Designing a minibinder for a PqqD family protein

The target is a PqqD family protein from Hypericibacter adhaerens.

Target sequence: MFYRIPPNRVSHERLGDEVIIINLEKGAYYSGSGSAADLWTLLAAGASLDQLIDLLSRQYGLSAPEIRGDVERCIQSLIAADIIQPAGDGLSSAILVLPEAEERRWQAPGFDEYTDMWDLIKLDPIHDVDETGWPHAAPTAKL

Starting binder sequence: RPRRRSARIGVAFMRMFRRMVEQTRRLWDSASPEERRRFYRDLSILAALVYLMTLENDPELGEEFLRLYRRYRQ

Predicted complex (target, then binder):
Amino acid sequence: MFYRIPPNRVSHERLGDEVIIINLEKGAYYSGSGSAADLWTLLAAGASLDQLIDLLSRQYGLSAPEIRGDVERCIQSLIAADIIQPAGDGLSSAILVLPEAEERRWQAPGFDEYTDMWDLIKLDPIHDVDETGWPHAAPTAKL
Amino acid sequence: RPRRRSARIGVAFMRMFRRMVEQTRRLWDSASPEERRRFYRDLSILAALVYLMTLENDPELGEEFLRLYRRYRQ
Repeated sequence: MFYRIPPNRVSHERLGDEVIIINLEKGAYYSGSGSAADLWTLLAAGASLDQLIDLLSRQYGLSAPEIRGDVERCIQSLIAADIIQPAGDGLSSAILVLPEAEERRWQAPGFDEYTDMWDLIKLDPIHDVDETGWPHAAPTAKL
Repeated sequence: RPRRRSARIGVAFMRMFRRMVEQTRRLWDSASPEERRRFYRDLSILAALVYLMTLENDPELGEEFLRLYRRYRQ
């Protein structure tokens, strides 16, 4: 099984051992560290479920059965959050590598969810932005 | 379980914004009206988030994003 990141709705960035993901459509953003950041990095590179498990098991020094449940649960949570979508059986098109790390210790991958994006934006008197963007020149600021 | 937000979230939003500015510059002339509205909306959201999360920590960077964003607003 391969997965797709919706390119027009989801943006992401990795900084060290942490990945930040935003769903601009829903107004939610996420933070994941360690195993979650590694899982995401491989997903974003186009890894299948089996490739994820194979690479993570090797990088963390565990067998596939030891981590499979954790990986599958994390993927289901990302699907439920509309951050990734099942894409069927495709060809992996990317080189699957992880950044160097001094030590990798397995913890079940997970993401902290933040749903206060619009509350934060409403505190910004300089930008005056809503779900439709800046209310300047043309756009209707309705939802 | 809710904890203090990572300081890296603002930096990540800044990198996303810079990348989206470059993408918008590259694609604007060939973009459909719907694509242009999406670029505008997404740039607006990221600029506000970058400003809010980095202004107190990096005000020069926040002002840089405001300048870039206002350019595309017009």

Every structure and binding outcome here is computed rather than measured.

What happens when the starting binder takes M20N, L46I and E56R? Its Met20 grazes the target's Leu24, its Leu46 rests against that same leucine, and its Glu56 has no lasting partner.

Result: The variant is predicted to be severely damaging, so the starting design remains the incumbent, the best so far. Ile46 keeps target Leu24, while Asn20 and Arg56 only brush target Ser11 and Leu120, respectively. Binder Leu49 loses target Ile121, but no single edit can be blamed.

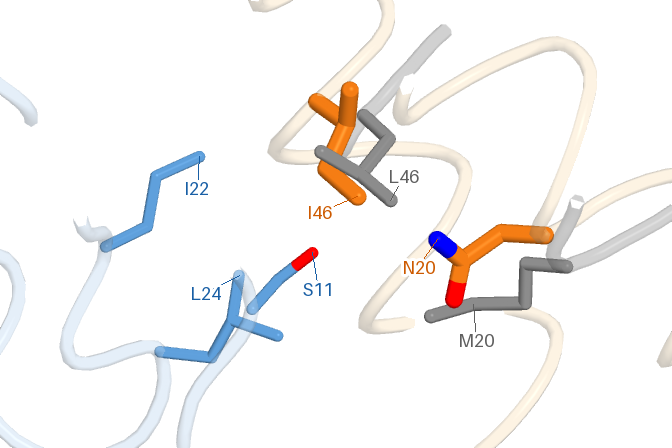
L46I and M20N near target Ser11, Ile22 and Leu24, with old side chains gray, new ones orange and target residues blue. Each close-up shows one of several predicted models, with close polar atoms joined by dashes; the text counts only contacts that most of the models share.

How does S44I fare? Ser44, in the binder's second helix, lies against target Val129, Gly133 and Trp134 and hydrogen-bonds to the Trp134 backbone.

Result: This edit is predicted to be damaging. The binder moves, and Ile44 holds none of those contacts. A small polar side chain probably suits this spot better than a branched one with no hydroxyl.

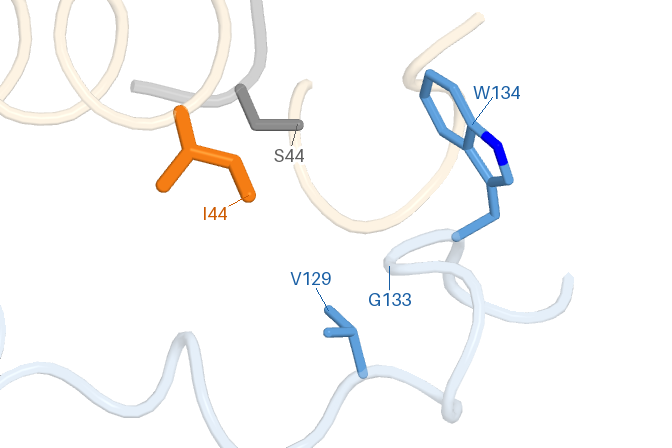
S44I beside target Val129, Gly133 and Trp134.

What does M20F do on its own? Met20, in the first helix, only skims target Leu24.

Result: The ring is predicted to be damaging. Phe20 finds no regular partner, the binder repositions, and its Arg5 loses a hydrogen bond to target Tyr29. The slight original contact does little to explain this.

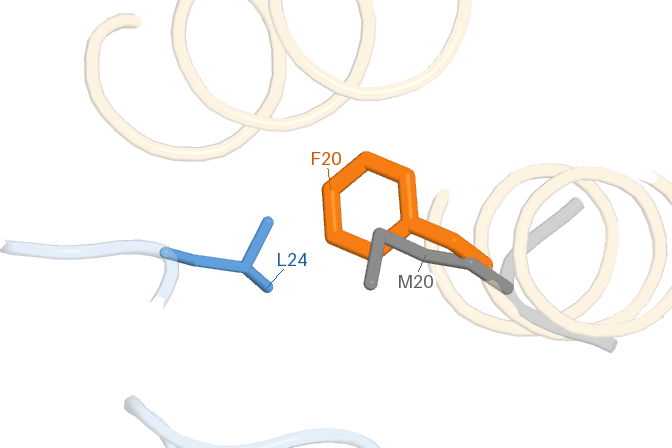
M20F with target Leu24.

What follows from D42F, A48L and R70L together? In the second helix, Asp42 meets target Leu24 and Ala48 meets target Ile121 and His127. Arg70, in the third, makes no sustained contact.

Result: Together they are predicted to be highly damaging. In an altered pose, Phe42 reaches target Asn8, Arg9 and Leu24, Leu48 just grazes target Leu120, and Leu70 stays unengaged. This variant cannot separate their effects.

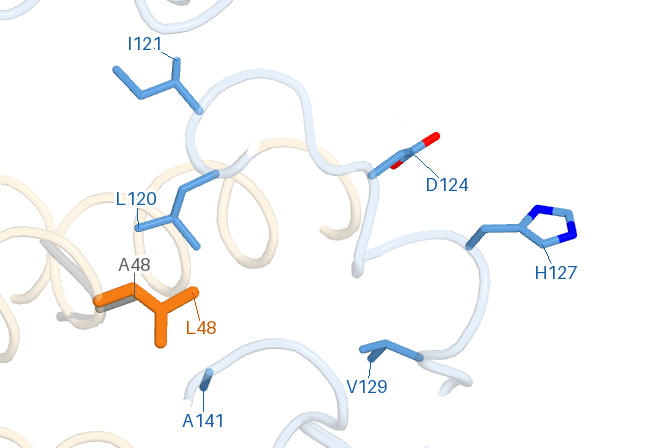
A48L amid target Leu120, Ile121, Asp124 and His127.

How does the binder respond to R8T? Arg8, in the first helix, lies along target Leu15 and Glu18, hydrogen-bonds to the Leu15 backbone and forms salt bridges with target Asp17 and Glu18.

Result: Threonine is predicted to be damaging. It still touches target Leu15 and hydrogen-bonds to Glu18, but the salt bridges and backbone bond disappear. This acidic patch likely prefers a long, positively charged partner.

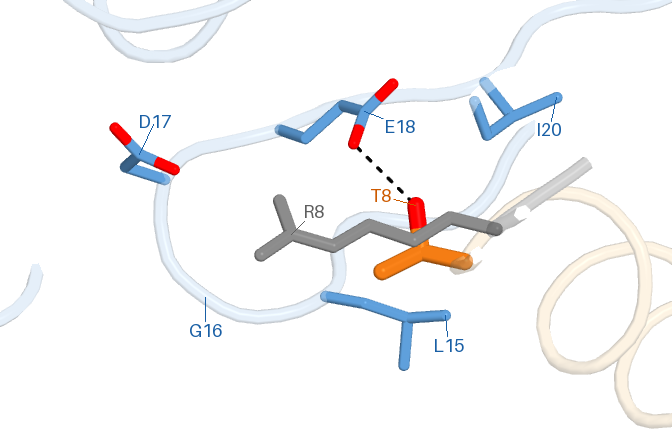
R8T next to target Leu15, Asp17 and Glu18.

What about R5Q, I9L and D42F? Arg5, in the binder's opening loop, hydrogen-bonds to target Tyr29, pairs with Asp116 and leans on Tyr114 and Leu120. Ile9 sits against target Ile20, Tyr29 and Tyr114, and Asp42 against target Leu24.

Result: The combination is predicted to be damaging. As the binder resettles, Gln5 disengages, Leu9 loses target Tyr114, and Phe42 adds target Arg9 and Glu25. The lost charge pair and aromatic contacts may both contribute.

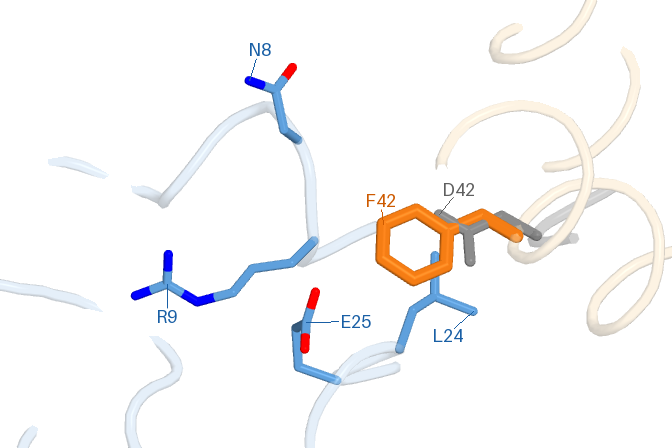
D42F near target Asn8, Arg9, Leu24 and Glu25, with the old binder overlaid on the new pose.

What is the effect of A12R? Ala12, in the first helix, nestles against Glu13 and Ile20 on the target's strands.

Result: Arginine here is predicted to be severely damaging, and the binder can no longer be placed reliably. Although the target's glutamate offers an opposite charge, there is probably too little room for so long a side chain.

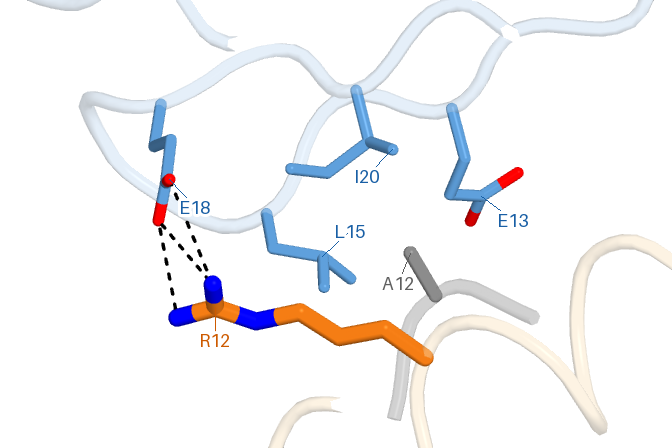
A12R facing target Glu13, Leu15 and Ile20.

How do R3K, F13I and L49R work out? Binder Arg3 forms a salt bridge with target Asp112, Phe13 contacts target Ile22 and Tyr29, and Leu49 contacts target Met117 and Ile121.

Result: This trio is predicted to be very damaging, leaving no trustworthy model of the complex. Burying a charge at binder position 49 and shrinking Phe13 are plausible causes, though neither is tested alone.

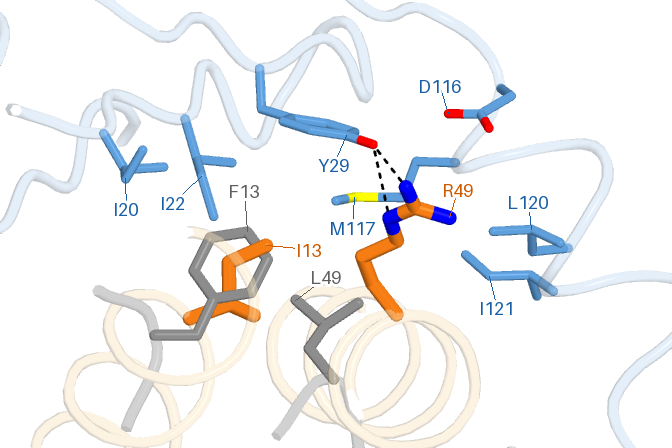
L49R and F13I among target Ile22, Tyr29, Met117 and Ile121.

What comes of R8M, D42S and L66P? Binder Arg8 bridges to target Asp17 and Glu18 beside Leu15, Asp42 touches target Leu24, and Leu66, in the third helix, has no persistent target partner.

Result: The set is predicted to be damaging, and the binder sits differently. Met8 retains only target Leu15, Ser42 skims target Asn8 and Leu24, and Pro66 stays off the interface. Losing the charge fits the R8T outcome, but proline may also disturb its helix.

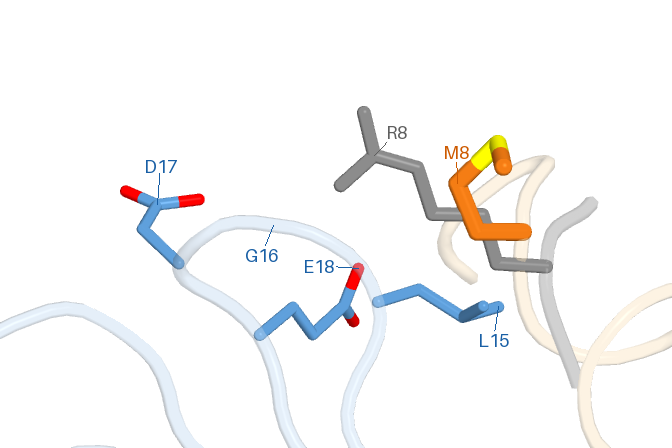
R8M alongside target Leu15, Asp17 and Glu18.

Where do I9S, R38Q and L46S lead? Binder Ile9 fits against target Ile20, Tyr29 and Tyr114, Arg38 against target Asn8, and Leu46 against target Leu24.

Result: They are predicted to be severely damaging, with no dependable binding arrangement. The serines strip hydrophobic surface from both contacting helices, a likely cause, although R38Q cannot be excluded.

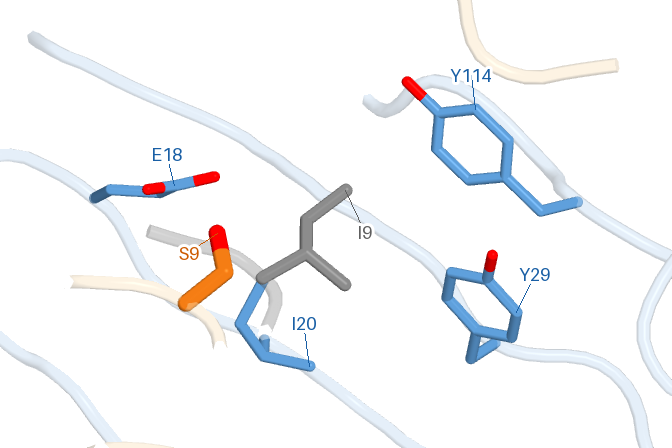
I9S by target Ile20, Tyr29 and Tyr114.

What does I9V do alone? Binder Ile9, which touches target Ile20, Tyr29 and Tyr114, becomes one carbon smaller.

Result: Even this trim is predicted to be damaging. Val9 keeps target Ile20 and Tyr29 but misses Tyr114, as Leu9 does. Isoleucine's particular shape seems necessary to span this hydrophobic patch.

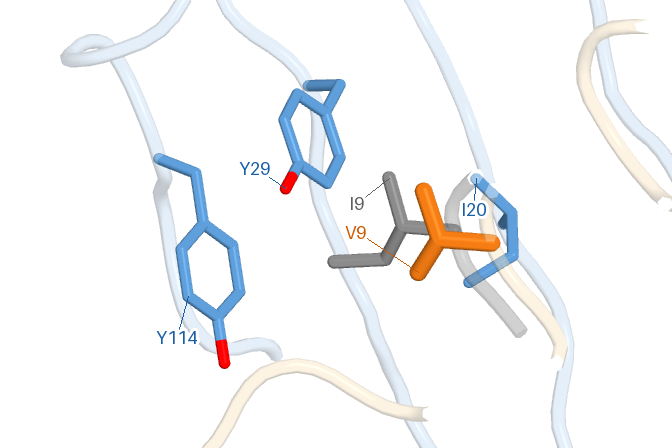
I9V with target Ile20, Tyr29 and Tyr114.

How do V11E, R15S and A48L compare with the incumbent? Binder Val11 and Arg15 both touch target Leu15, Arg15 also forms a salt bridge with target Glu13, and Ala48 faces target Ile121 and His127.

Result: The variant is predicted to be strongly damaging. In a displaced pose, Glu11 keeps target Leu15, Ser15 hydrogen-bonds to target Glu13, and Leu48 meets target Ile121, Pro125 and Ile126. Binder Arg8 loses its salt bridges, perhaps because the first helix is now less positive beside an acidic surface.

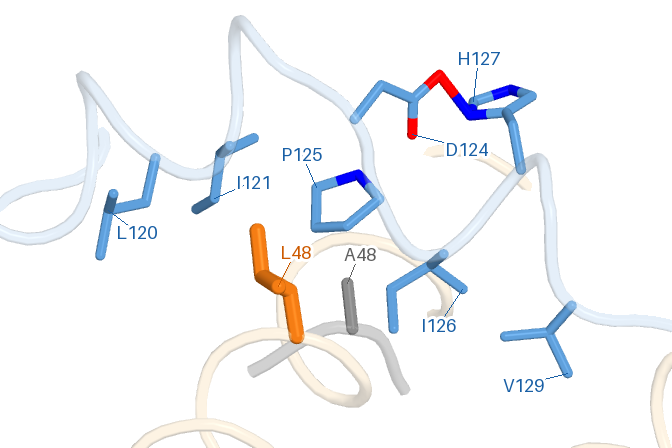
A48L near target Ile121, Pro125, Ile126 and His127.

What happens with R15Y, L49M and L52H? Binder Arg15 lies over target Leu15 and pairs with Glu13. In the second helix, Leu49 touches target Met117 and Ile121, and Leu52 touches target Leu120 and Asp124.

Result: This variant is predicted to be advantageous and becomes the incumbent, carrying all three edits forward. Tyr15 covers the same target residues without the salt bridge, Met49 adds target Tyr29, and His52 keeps its predecessor's contacts while hydrogen-bonding to the backbone of target Leu120. Methionine's reach and the new bond may both help, but the credit cannot be divided.

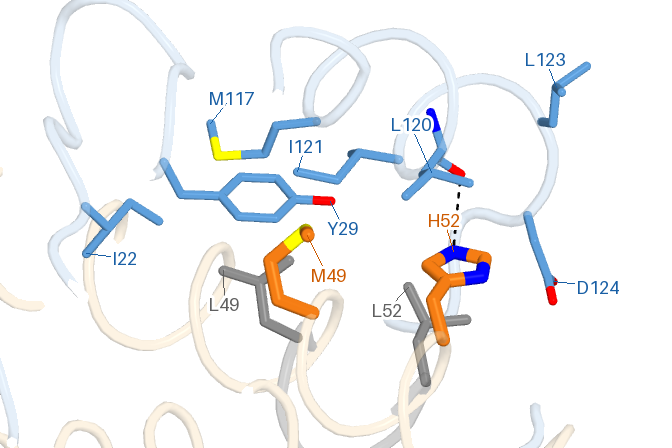
L52H and L49M against target Tyr29, Met117, Leu120, Ile121 and Asp124.

How does the new incumbent take M16L, R37Y and Y69F? Its Met16 spreads across target Ser11, His12, Glu13 and Ile20. Its Arg37 brushes target Glu131, and its Tyr69 brushes target His127 and Pro135.

Result: These edits are predicted to be damaging. The binder shifts, Leu16 touches only target Ser11 and Ile22, Tyr37 is unengaged, and Phe69 finds target Trp134. Binder Arg19 also loses its bond to the backbone of target His12. Branched leucine may follow the strand less well than methionine, though it is not tested separately.

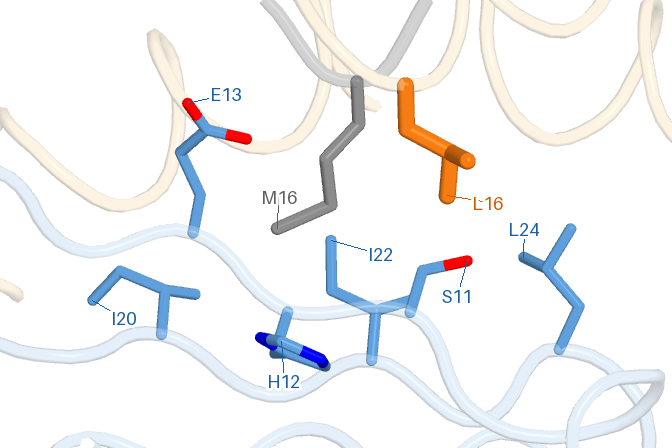
M16L over target Ser11, His12, Glu13, Ile20 and Ile22.

What about R4Y, I45F and M49H? Binder Arg4 grazes target Tyr114. Ile45 sits among target Leu24, Met117, Trp118 and Ile121, and Met49 among target Tyr29, Met117 and Ile121.

Result: A severely damaging effect is predicted, and no convincing pose emerges. Phenylalanine may crowd this hydrophobic site, and histidine may be too polar for it, echoing the variant with L49R.

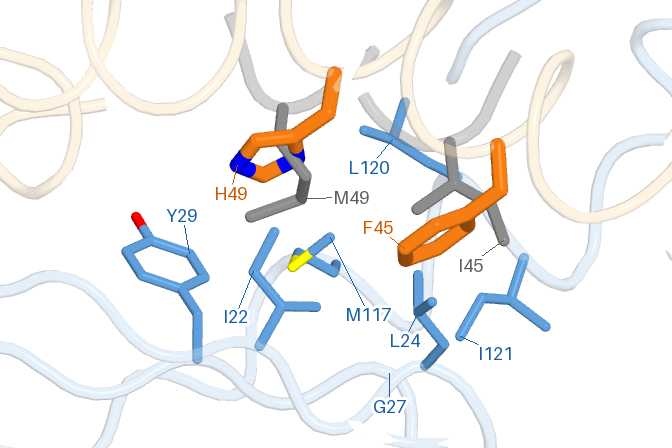
I45F and M49H near target Leu24, Tyr29, Met117 and Ile121.

What do R38H, S44N and F65L change? In the incumbent, Arg38 hydrogen-bonds to the backbone of target Asn8 and pairs with target Glu25. Ser44 touches target Val129, while Phe65 has no regular target contact.

Result: The group is predicted to be highly damaging. The binder moves, Asn44 meets target Ile126, and neither His38 nor Leu65 engages. Binder Ile45 loses target Met117 and Trp118, and His52 loses its backbone bond. A larger residue at position 44 may unseat the helix, consistent with S44I, but the other edits could contribute.

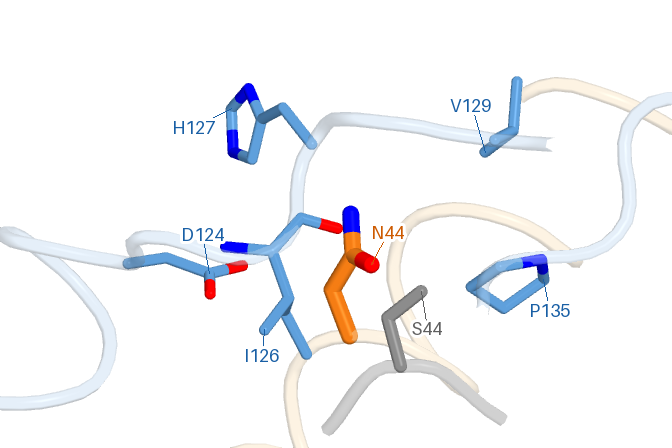
S44N close to target Ile126, His127 and Val129.

How does D42F behave by itself? The incumbent's Asp42 rests against target Leu24.

Result: Alone, it is predicted to be severely damaging. Phe42 adds target Arg9, but the binder is displaced, its Arg8 lies less closely against target Glu18, and its Ile9 loses target Tyr114. The ring may gain a local contact at the expense of the first helix's fit, and may have hurt the earlier variants containing it.

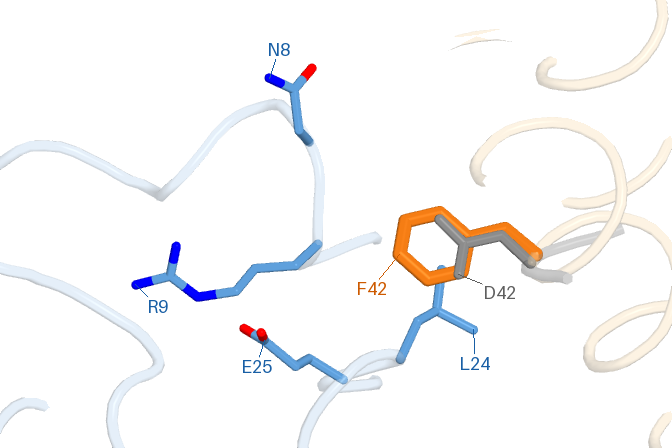
D42F beside target Asn8, Arg9, Leu24 and Glu25.

How does A48L behave by itself? The incumbent's Ala48 makes only glancing contact with target Ile121.

Result: The edit is predicted to be advantageous and joins the incumbent. The binder adjusts, and Leu48 settles against target Ile121, probably filling hydrophobic space that alanine leaves open. The earlier variants with A48L had other edits and a different parent, either of which could have hidden this benefit.

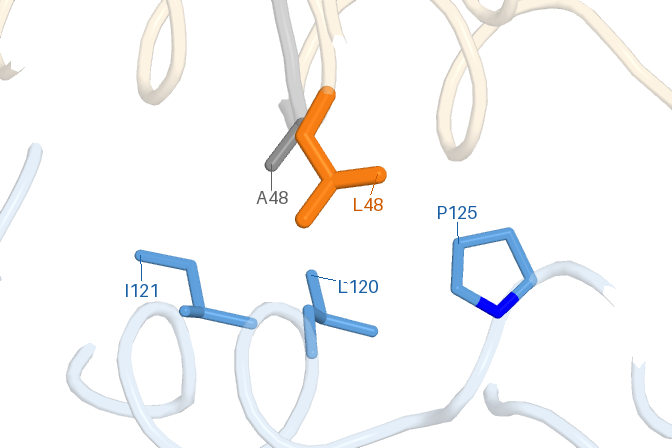
A48L by target Leu120, Ile121 and Pro125, with the old binder overlaid on the new pose.

What does E56R do alone? Glu56, in the second helix, keeps no consistent contact with the target.

Result: Reversing this charge is predicted to be damaging, so the edit is dropped. Arg56 also lacks a partner, though the binder moves and its Arg41 gains a hydrogen bond to the backbone of target Leu24. The contacts do not account for the outcome.

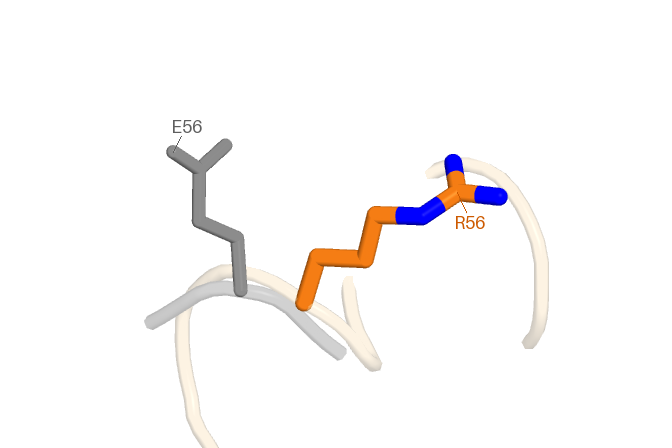
E56R with the old binder overlaid on the new pose and no target residue near enough to draw.

The best design overall carries R15Y, A48L, L49M and L52H. It is predicted to bind far better than the start, with a confidently modelled interface.

Final binder sequence: RPRRRSARIGVAFMYMFRRMVEQTRRLWDSASPEERRRFYRDLSILALMVYHMTLENDPELGEEFLRLYRRYRQ

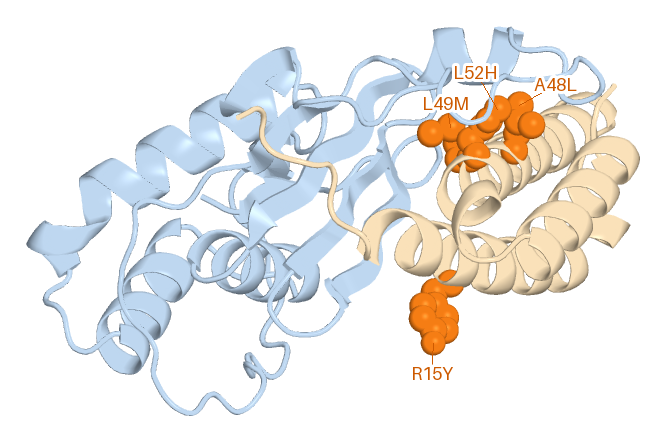
The whole final complex, with the target pale blue, the binder pale orange and side chains that differ from the start as orange spheres.

The predictions favor a binder that lays one helix across the target's strands and another against its helical patch from Met117 to Ile121. On the first helix, they favor Arg8 for target Asp17 and Glu18, Ile9 for target Ile20, Tyr29 and Tyr114, and a small Ala12 against target Glu13 and Ile20. The best design also keeps aromatic Phe13 on target Ile22 and Tyr29 and flexible Met16 along the strand, with Tyr15 over target Leu15. Its Arg3, Arg5 and Arg19 pair with target Asp112, Asp116 and Glu13, respectively.

On the second helix, the predictions favor nonaromatic hydrophobic side chains: Ile45, Leu46, Leu48 and Met49 together cover target Leu24, Tyr29, Met117, Trp118 and Ile121. Binder His52 adds a hydrogen bond to the target's Leu120 backbone, although its benefit, like that of Tyr15 and Met49, is seen only in combination.

The predictions argue against removing the charge at binder position 8, shortening Ile9, enlarging Ala12 or Ser44, and putting phenylalanine at 20 or 42. Variants with polar residues at 46 or 49 also fare badly, though always alongside other edits. Even Glu56, which has no steady partner on the target, is better kept than swapped for arginine.